Side-chain changes in a nanobody designed against a peptidase

The target is a peptidase from Desulfocurvibacter africanus.

Target sequence: MDYIPKYFIIHELMSREDLAKLSQRVNWEQIAWQIFDPRILQVADLIRKRYGKMVCNTWHWGGVCHYRGWRSSECTVGTEYSQHRFGRAIDLIPVEVVVEEIRKDIKAGEDFHWITCIEQNVSWLHVDCRNYKGLLLV

Starting nanobody, numbered sequentially along the chain: QVQLQESGGGLVQAGGSLRLSCAASGTISNIVYMGWYRQAPGKERELVAGIYINGLTEYADSVKSRFTISRDNAKNTVYLQMNSLKPEDTAVYYCAAQDRDAHRPDYWGQGTQVTVSS

None of these binders has been made or tested, and all structures and binding effects are computed predictions.

The first candidate is S29K+Q98R, and its predicted binding is weaker than that of the reference, the best design so far, which here is the starting nanobody. The binder's Ser29 in CDR1 has no stable contact with the target, and its Gln98 in CDR3 only grazes target Lys53. The candidate cannot be placed on the target with confidence. Arginine near that lysine may be repelled, but the two changes cannot be judged separately.

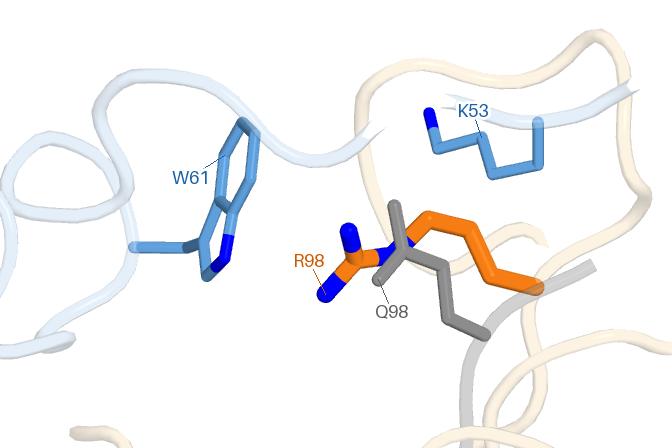
Q98R beside target Lys53 and Trp61, with the old side chain gray, the new one orange and target residues blue. Dashes in these pictures mark polar contacts in a single prediction; the text follows the consensus of the predictions, so the two can differ.

Next comes Y52K, and predicted affinity worsens. The binder's Tyr52 in CDR2 rests against target Val55 and Val95, while the lysine version has no reliable binding geometry. A flexible, charged side chain is probably a poor substitute for a ring covering two nonpolar residues.

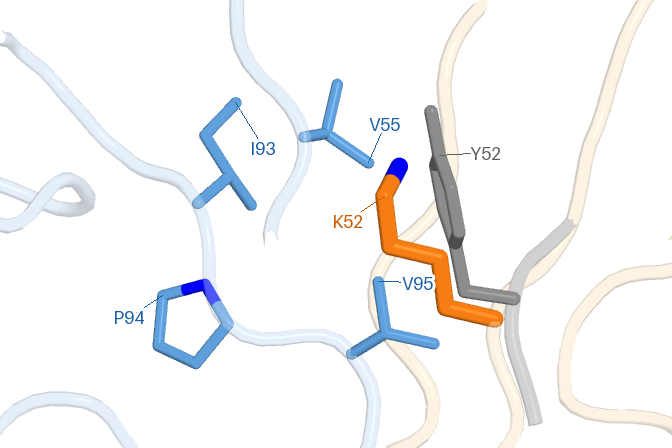
Y52K with target Val55, Ile93, Pro94 and Val95.

The takeaway for R100L+H103P is that modelled binding deteriorates sharply. In CDR3, Arg100 forms a salt bridge with target Glu96 and a backbone hydrogen bond to target Arg48. The binder's His103 lies against target Phe8 and Ile9 and hydrogen-bonds to Glu12. No dependable complex emerges, plausibly because neither new side chain can supply those polar interactions.

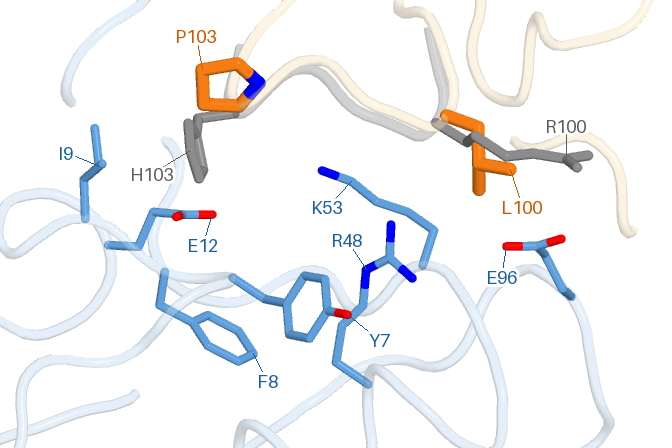
R100L+H103P laid onto the reference's pose, near target Phe8, Ile9, Glu12, Arg48 and Glu96.

With Y52N+R100Y, expected binding suffers badly. Asparagine offers little nonpolar surface to target Val55 and Val95, and tyrosine has no positive charge for target Glu96. Either loss could explain why the candidate's position on the target is uncertain.

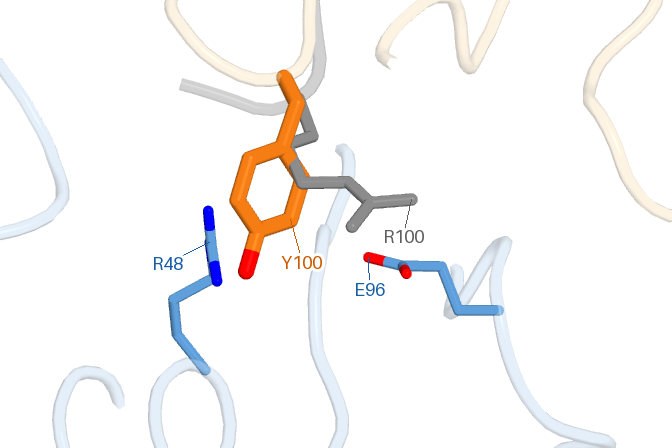
R100Y laid onto the reference's pose, with target Arg48 and Glu96.

The Y52I+R100V candidate is predicted to engage the target far less strongly than the reference. Isoleucine keeps binder position 52 nonpolar, though without the ring, and valine gives up the charge that pairs with target Glu96. Again there is no trustworthy placement, so we cannot tell whether isoleucine alone would be tolerated.

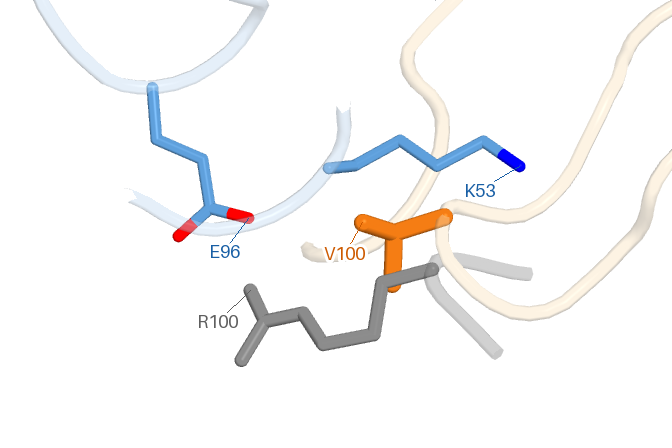
R100V with target Lys53 and Glu96.

Against the reference, N54V+R104L loses on predicted affinity. The binder's Asn54 in CDR2 hydrogen-bonds to the backbone of target Pro94 and touches Val95, while its Arg104 in CDR3 leans on target Trp61. The new contacts cannot be modelled reliably. Valine's side chain cannot form that hydrogen bond, which may account for part of the decline.

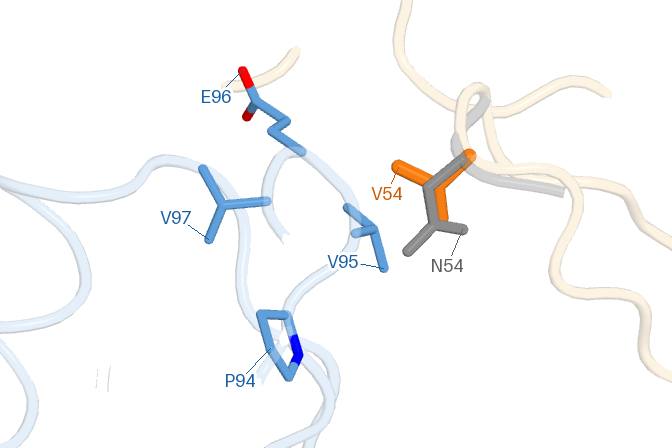
N54V with target Pro94, Val95, Glu96 and Val97.

Computed binding strength for I53L seems about level with the reference. The binder's Ile53 in CDR2 sits against target Glu96, whereas leucine only brushes Val95 and Glu96. Next door, binder Asn54 gains hydrogen bonds to the backbone of target Val95 and Val97, perhaps offsetting the looser fit. The change is not kept.

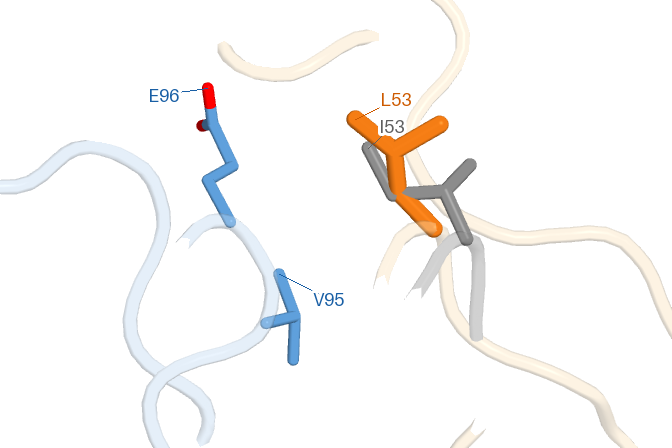
I53L with target Val95 and Glu96.

For L56F, predicted affinity improves. Both leucine and phenylalanine at this CDR2 position contact target Ile93, and binder Glu58 now also meets target Val64. The broader ring probably covers the nonpolar isoleucine more fully. This single change is carried forward in the new reference.

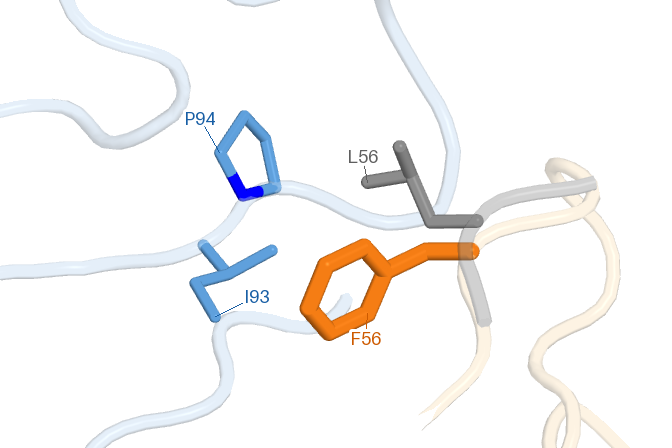
L56F with target Ile93 and Pro94.

The result for Y59F+P105A is that modelled binding deteriorates. Binder position 59 in CDR2 stays peripheral, with tyrosine skimming target Val64 and phenylalanine skimming Gly62 and Val64. In CDR3, Pro105 rests on target Trp61, but alanine makes no lasting contact. Binder Tyr33 and Tyr37 also lose their packing on Trp61, and Glu58 leaves target Val64, although binder Val32 gains target Glu96. Uncovering the tryptophan is a likely cost.

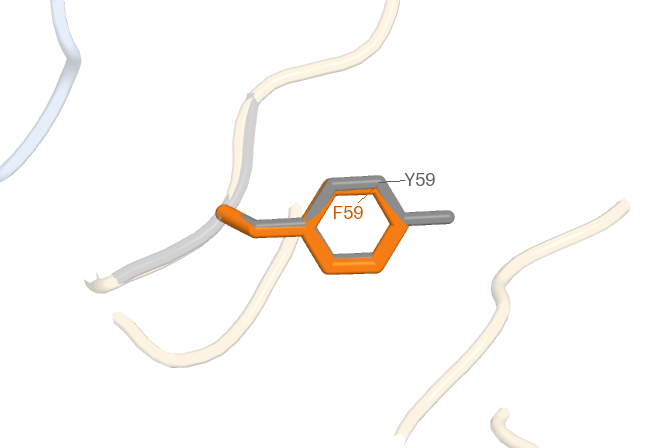
Y59F with the old binder laid onto the new pose, and no target residue close enough to draw.

With R100L+H103Y, expected binding suffers heavily. In the current reference, binder His103 fits against target Tyr7, Phe8 and Ile9, hydrogen-bonds to Glu12, and makes backbone hydrogen bonds to His60 and Trp61. Tyrosine may be too large for that niche, and leucine cannot replace Arg100's salt bridge to target Glu96. The binding arrangement becomes uncertain.

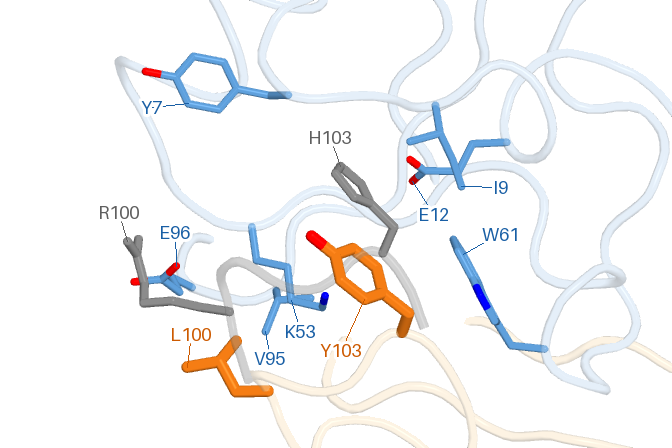
R100L+H103Y with target Tyr7, Ile9, Glu12, Trp61 and Glu96.

The Y59L+P105I candidate is predicted to engage the target more strongly than the reference. The binder's Leu59 only skims target Val64, as tyrosine does, and its Ile105 takes over proline's contact with target Trp61. Binder Tyr52 gains a hydrogen bond to Trp61, while His103 loses its backbone bond to that residue and Arg104 its packing there. Binder Leu47 also leaves target Gly63. These mixed shifts do not clearly explain the gain. Both changes join Phe56 in the reference.

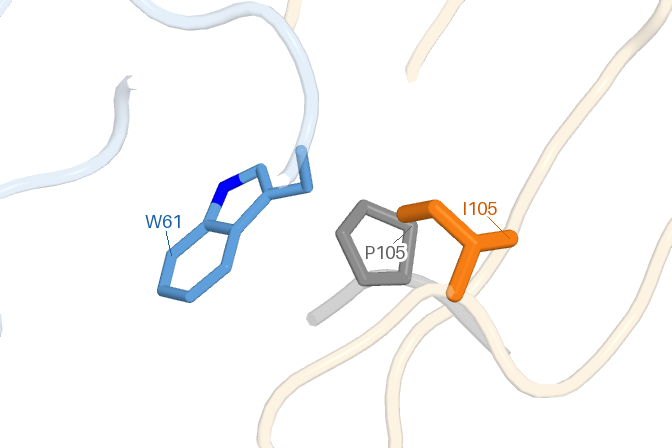
P105I with target Trp61.

Compared with this reference, Y33W+L59D loses on predicted affinity. Tryptophan at binder position 33 in CDR1 contacts target Trp61 just as tyrosine does, while Asp59 loses even the faint contact with target Val64. Binder Tyr52's hydrogen bond to Trp61 and Glu58's contact with Val64 disappear. Either the larger ring or the new charge could be unsettling its neighbors.

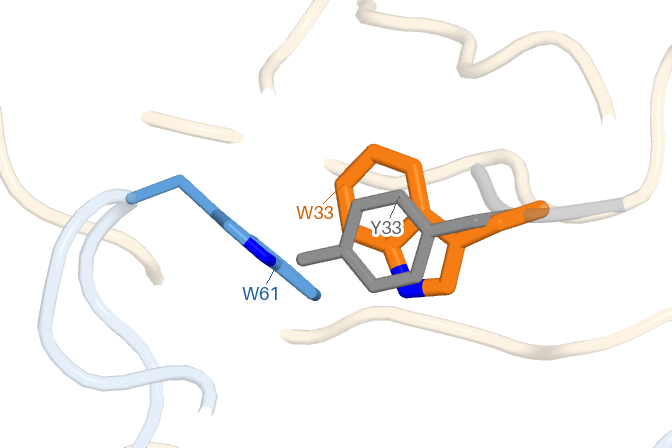
Y33W with target Trp61.

Computed binding strength for N54L+I105F seems far lower than for the reference. The binder's Leu54 lies along target Val95, Glu96 and Val97 but lacks asparagine's hydrogen bond to the Pro94 backbone. Binder Phe105 still meets target Trp61, yet Tyr33 loses its packing there and Tyr52 its hydrogen bond. Binder Val32 gains target Val95 and Glu96. The added nonpolar contact apparently does not repay the losses.

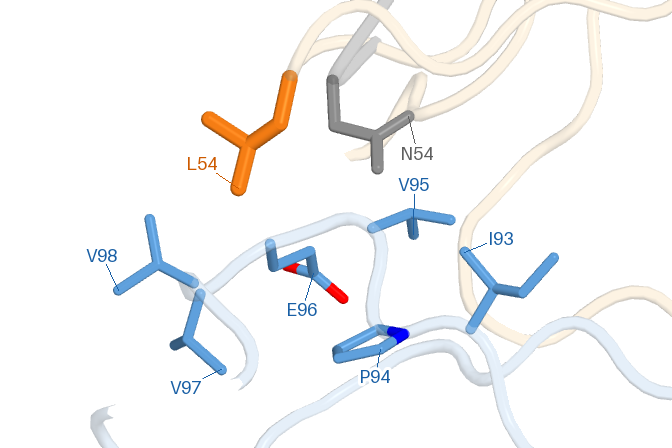
N54L with target Ile93, Pro94, Val95, Glu96, Val97 and Val98.

For L59Y, which restores the original tyrosine, predicted affinity worsens greatly. Either residue only grazes target Val64, so direct contact does not explain the drop. Elsewhere, binder Tyr33's packing and Tyr52's hydrogen bond with target Trp61 are lost, as is Ile53's contact with target Val95, while Leu47 regains target Gly63. Because this change stands alone, it shows that Leu59 matters in this reference, perhaps by influencing how nearby binder residues sit.

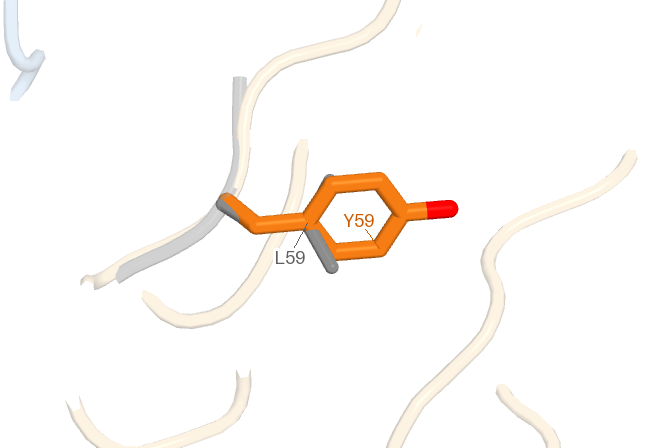
L59Y, with no target residue close enough to draw.

The takeaway for Y33Q+Y52Q is that modelled binding deteriorates steeply. The binder's Tyr33 lies against target Trp61, and its Tyr52 covers target Val55 and Val95 while hydrogen-bonding to Trp61. With two glutamines, no convincing complex is found. Flexible polar side chains probably leave this largely nonpolar patch poorly covered.

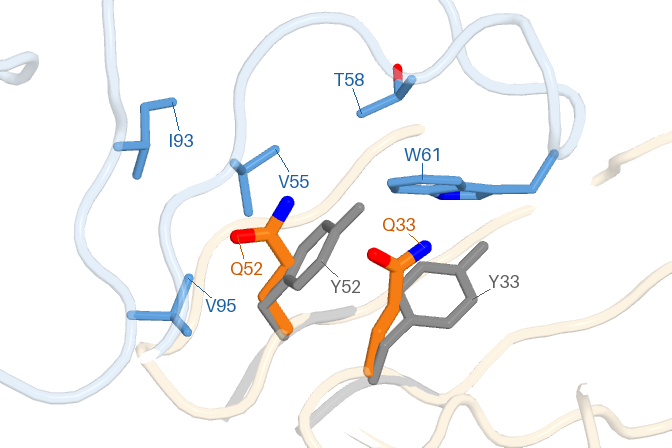
Y33Q+Y52Q laid onto the reference's pose, with target Val55, Trp61, Ile93 and Val95.

With R100Y+H103T, expected binding suffers severely, and the candidate has no reliable placement. Tyrosine cannot form binder Arg100's salt bridge with target Glu96. Threonine can make hydrogen bonds, but may be too short to reach target Glu12 or to cover Phe8 and Ile9 as His103 does. The two effects cannot be separated.

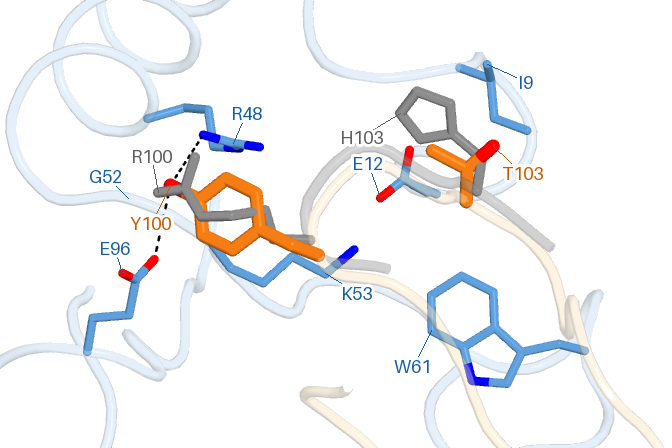
R100Y+H103T with target Ile9, Glu12, Arg48, Trp61 and Glu96.

The V32W+N54Y candidate is predicted to engage the target much less strongly than the reference. In CDR1, Val32 touches target Lys53, while tryptophan also reaches Val55, Trp61 and Val95. Binder Tyr54 meets target Val95 and Glu96 but loses the hydrogen bond to Pro94. Binder Tyr52 leaves Val95, Ala102 loses its backbone bond to target Lys53, and Arg100's backbone bond moves from target Arg48 to Lys53. Although binder Leu47 gains target Gly63, the bulky rings appear to displace more useful contacts than they add.

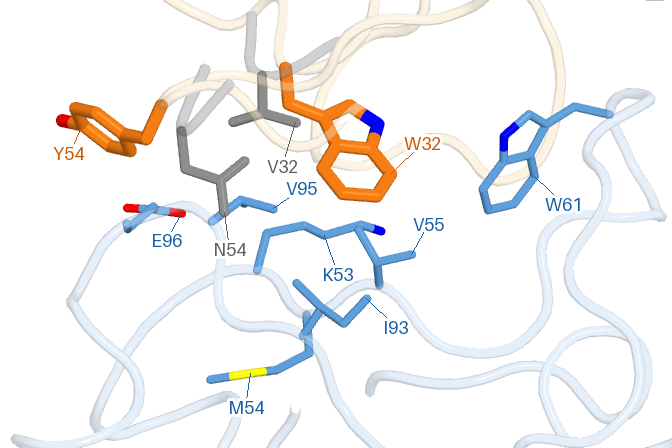
V32W+N54Y with target Lys53, Val55, Trp61, Val95 and Glu96.

Against the reference, Y33I+I105P wins on predicted affinity. The binder's Ile33 contacts target Val95, whereas Tyr33 contacts Trp61, and the restored Pro105 keeps that position's packing on Trp61. Binder Val32 gains target Val95 and Glu96, and framework Glu44 regains a salt bridge with target Arg16. Binder Tyr37 and Tyr52 lose hydrogen bonds to Trp61, and Leu47 loses packing on target Gly62. Closer nonpolar contact around Val95 may outweigh these losses, though neither change can take the credit alone. Both are kept.

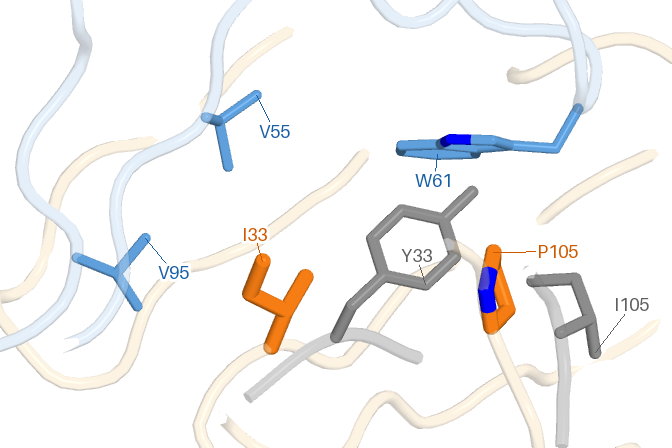
Y33I+I105P with target Val55, Trp61 and Val95.

This candidate is the best design overall. It differs from the start by Y33I+L56F+Y59L, has a confidently modelled interface, and is predicted to bind far better.

Final sequence: QVQLQESGGGLVQAGGSLRLSCAASGTISNIVIMGWYRQAPGKERELVAGIYINGFTELADSVKSRFTISRDNAKNTVYLQMNSLKPEDTAVYYCAAQDRDAHRPDYWGQGTQVTVSS

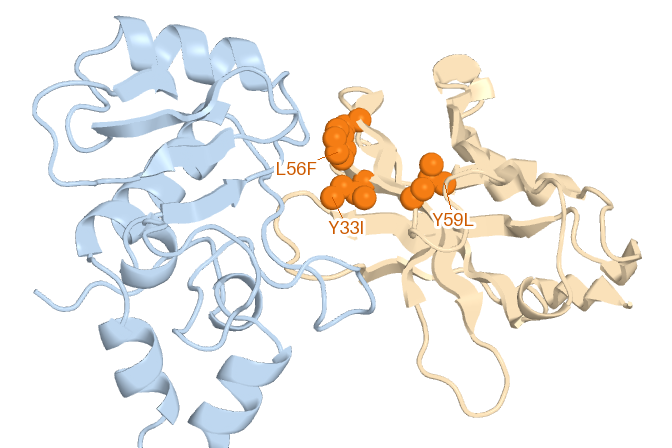
The whole final complex, with the target pale blue, the binder pale orange and the side chains that differ from the start as orange spheres.

For this target, the predictions favor nonpolar cover over Val55, Ile93 and Val95, supplied by the binder's Val32, Ile33, Tyr52, Ile53 and Phe56. Single changes support phenylalanine over leucine at 56 and tyrosine over lysine at 52, while isoleucine and leucine perform similarly at 53. Target Trp61 is covered by binder Tyr37, Arg104 and Pro105. At binder position 59, leucine is preferred to tyrosine despite lying at the margin of the interface.

The predictions also favor keeping the polar anchors. Binder Asn54 hydrogen-bonds to the target backbone at Pro94, Val95 and Val97. Binder Arg100 pairs with target Glu96, and binder His103 fits against target Tyr7, Phe8 and Ile9 while bonding to Glu12. Every candidate replacing one of these three fares worse, though each carries a second change. The acidic binder residues Asp101 and Glu44 pair with target Arg48 and Arg16, but are never varied.

The predictions argue against putting charged or strongly polar side chains on the nonpolar patch, trading the polar anchors for hydrophobic residues, and crowding binder positions 32 and 54 with large rings.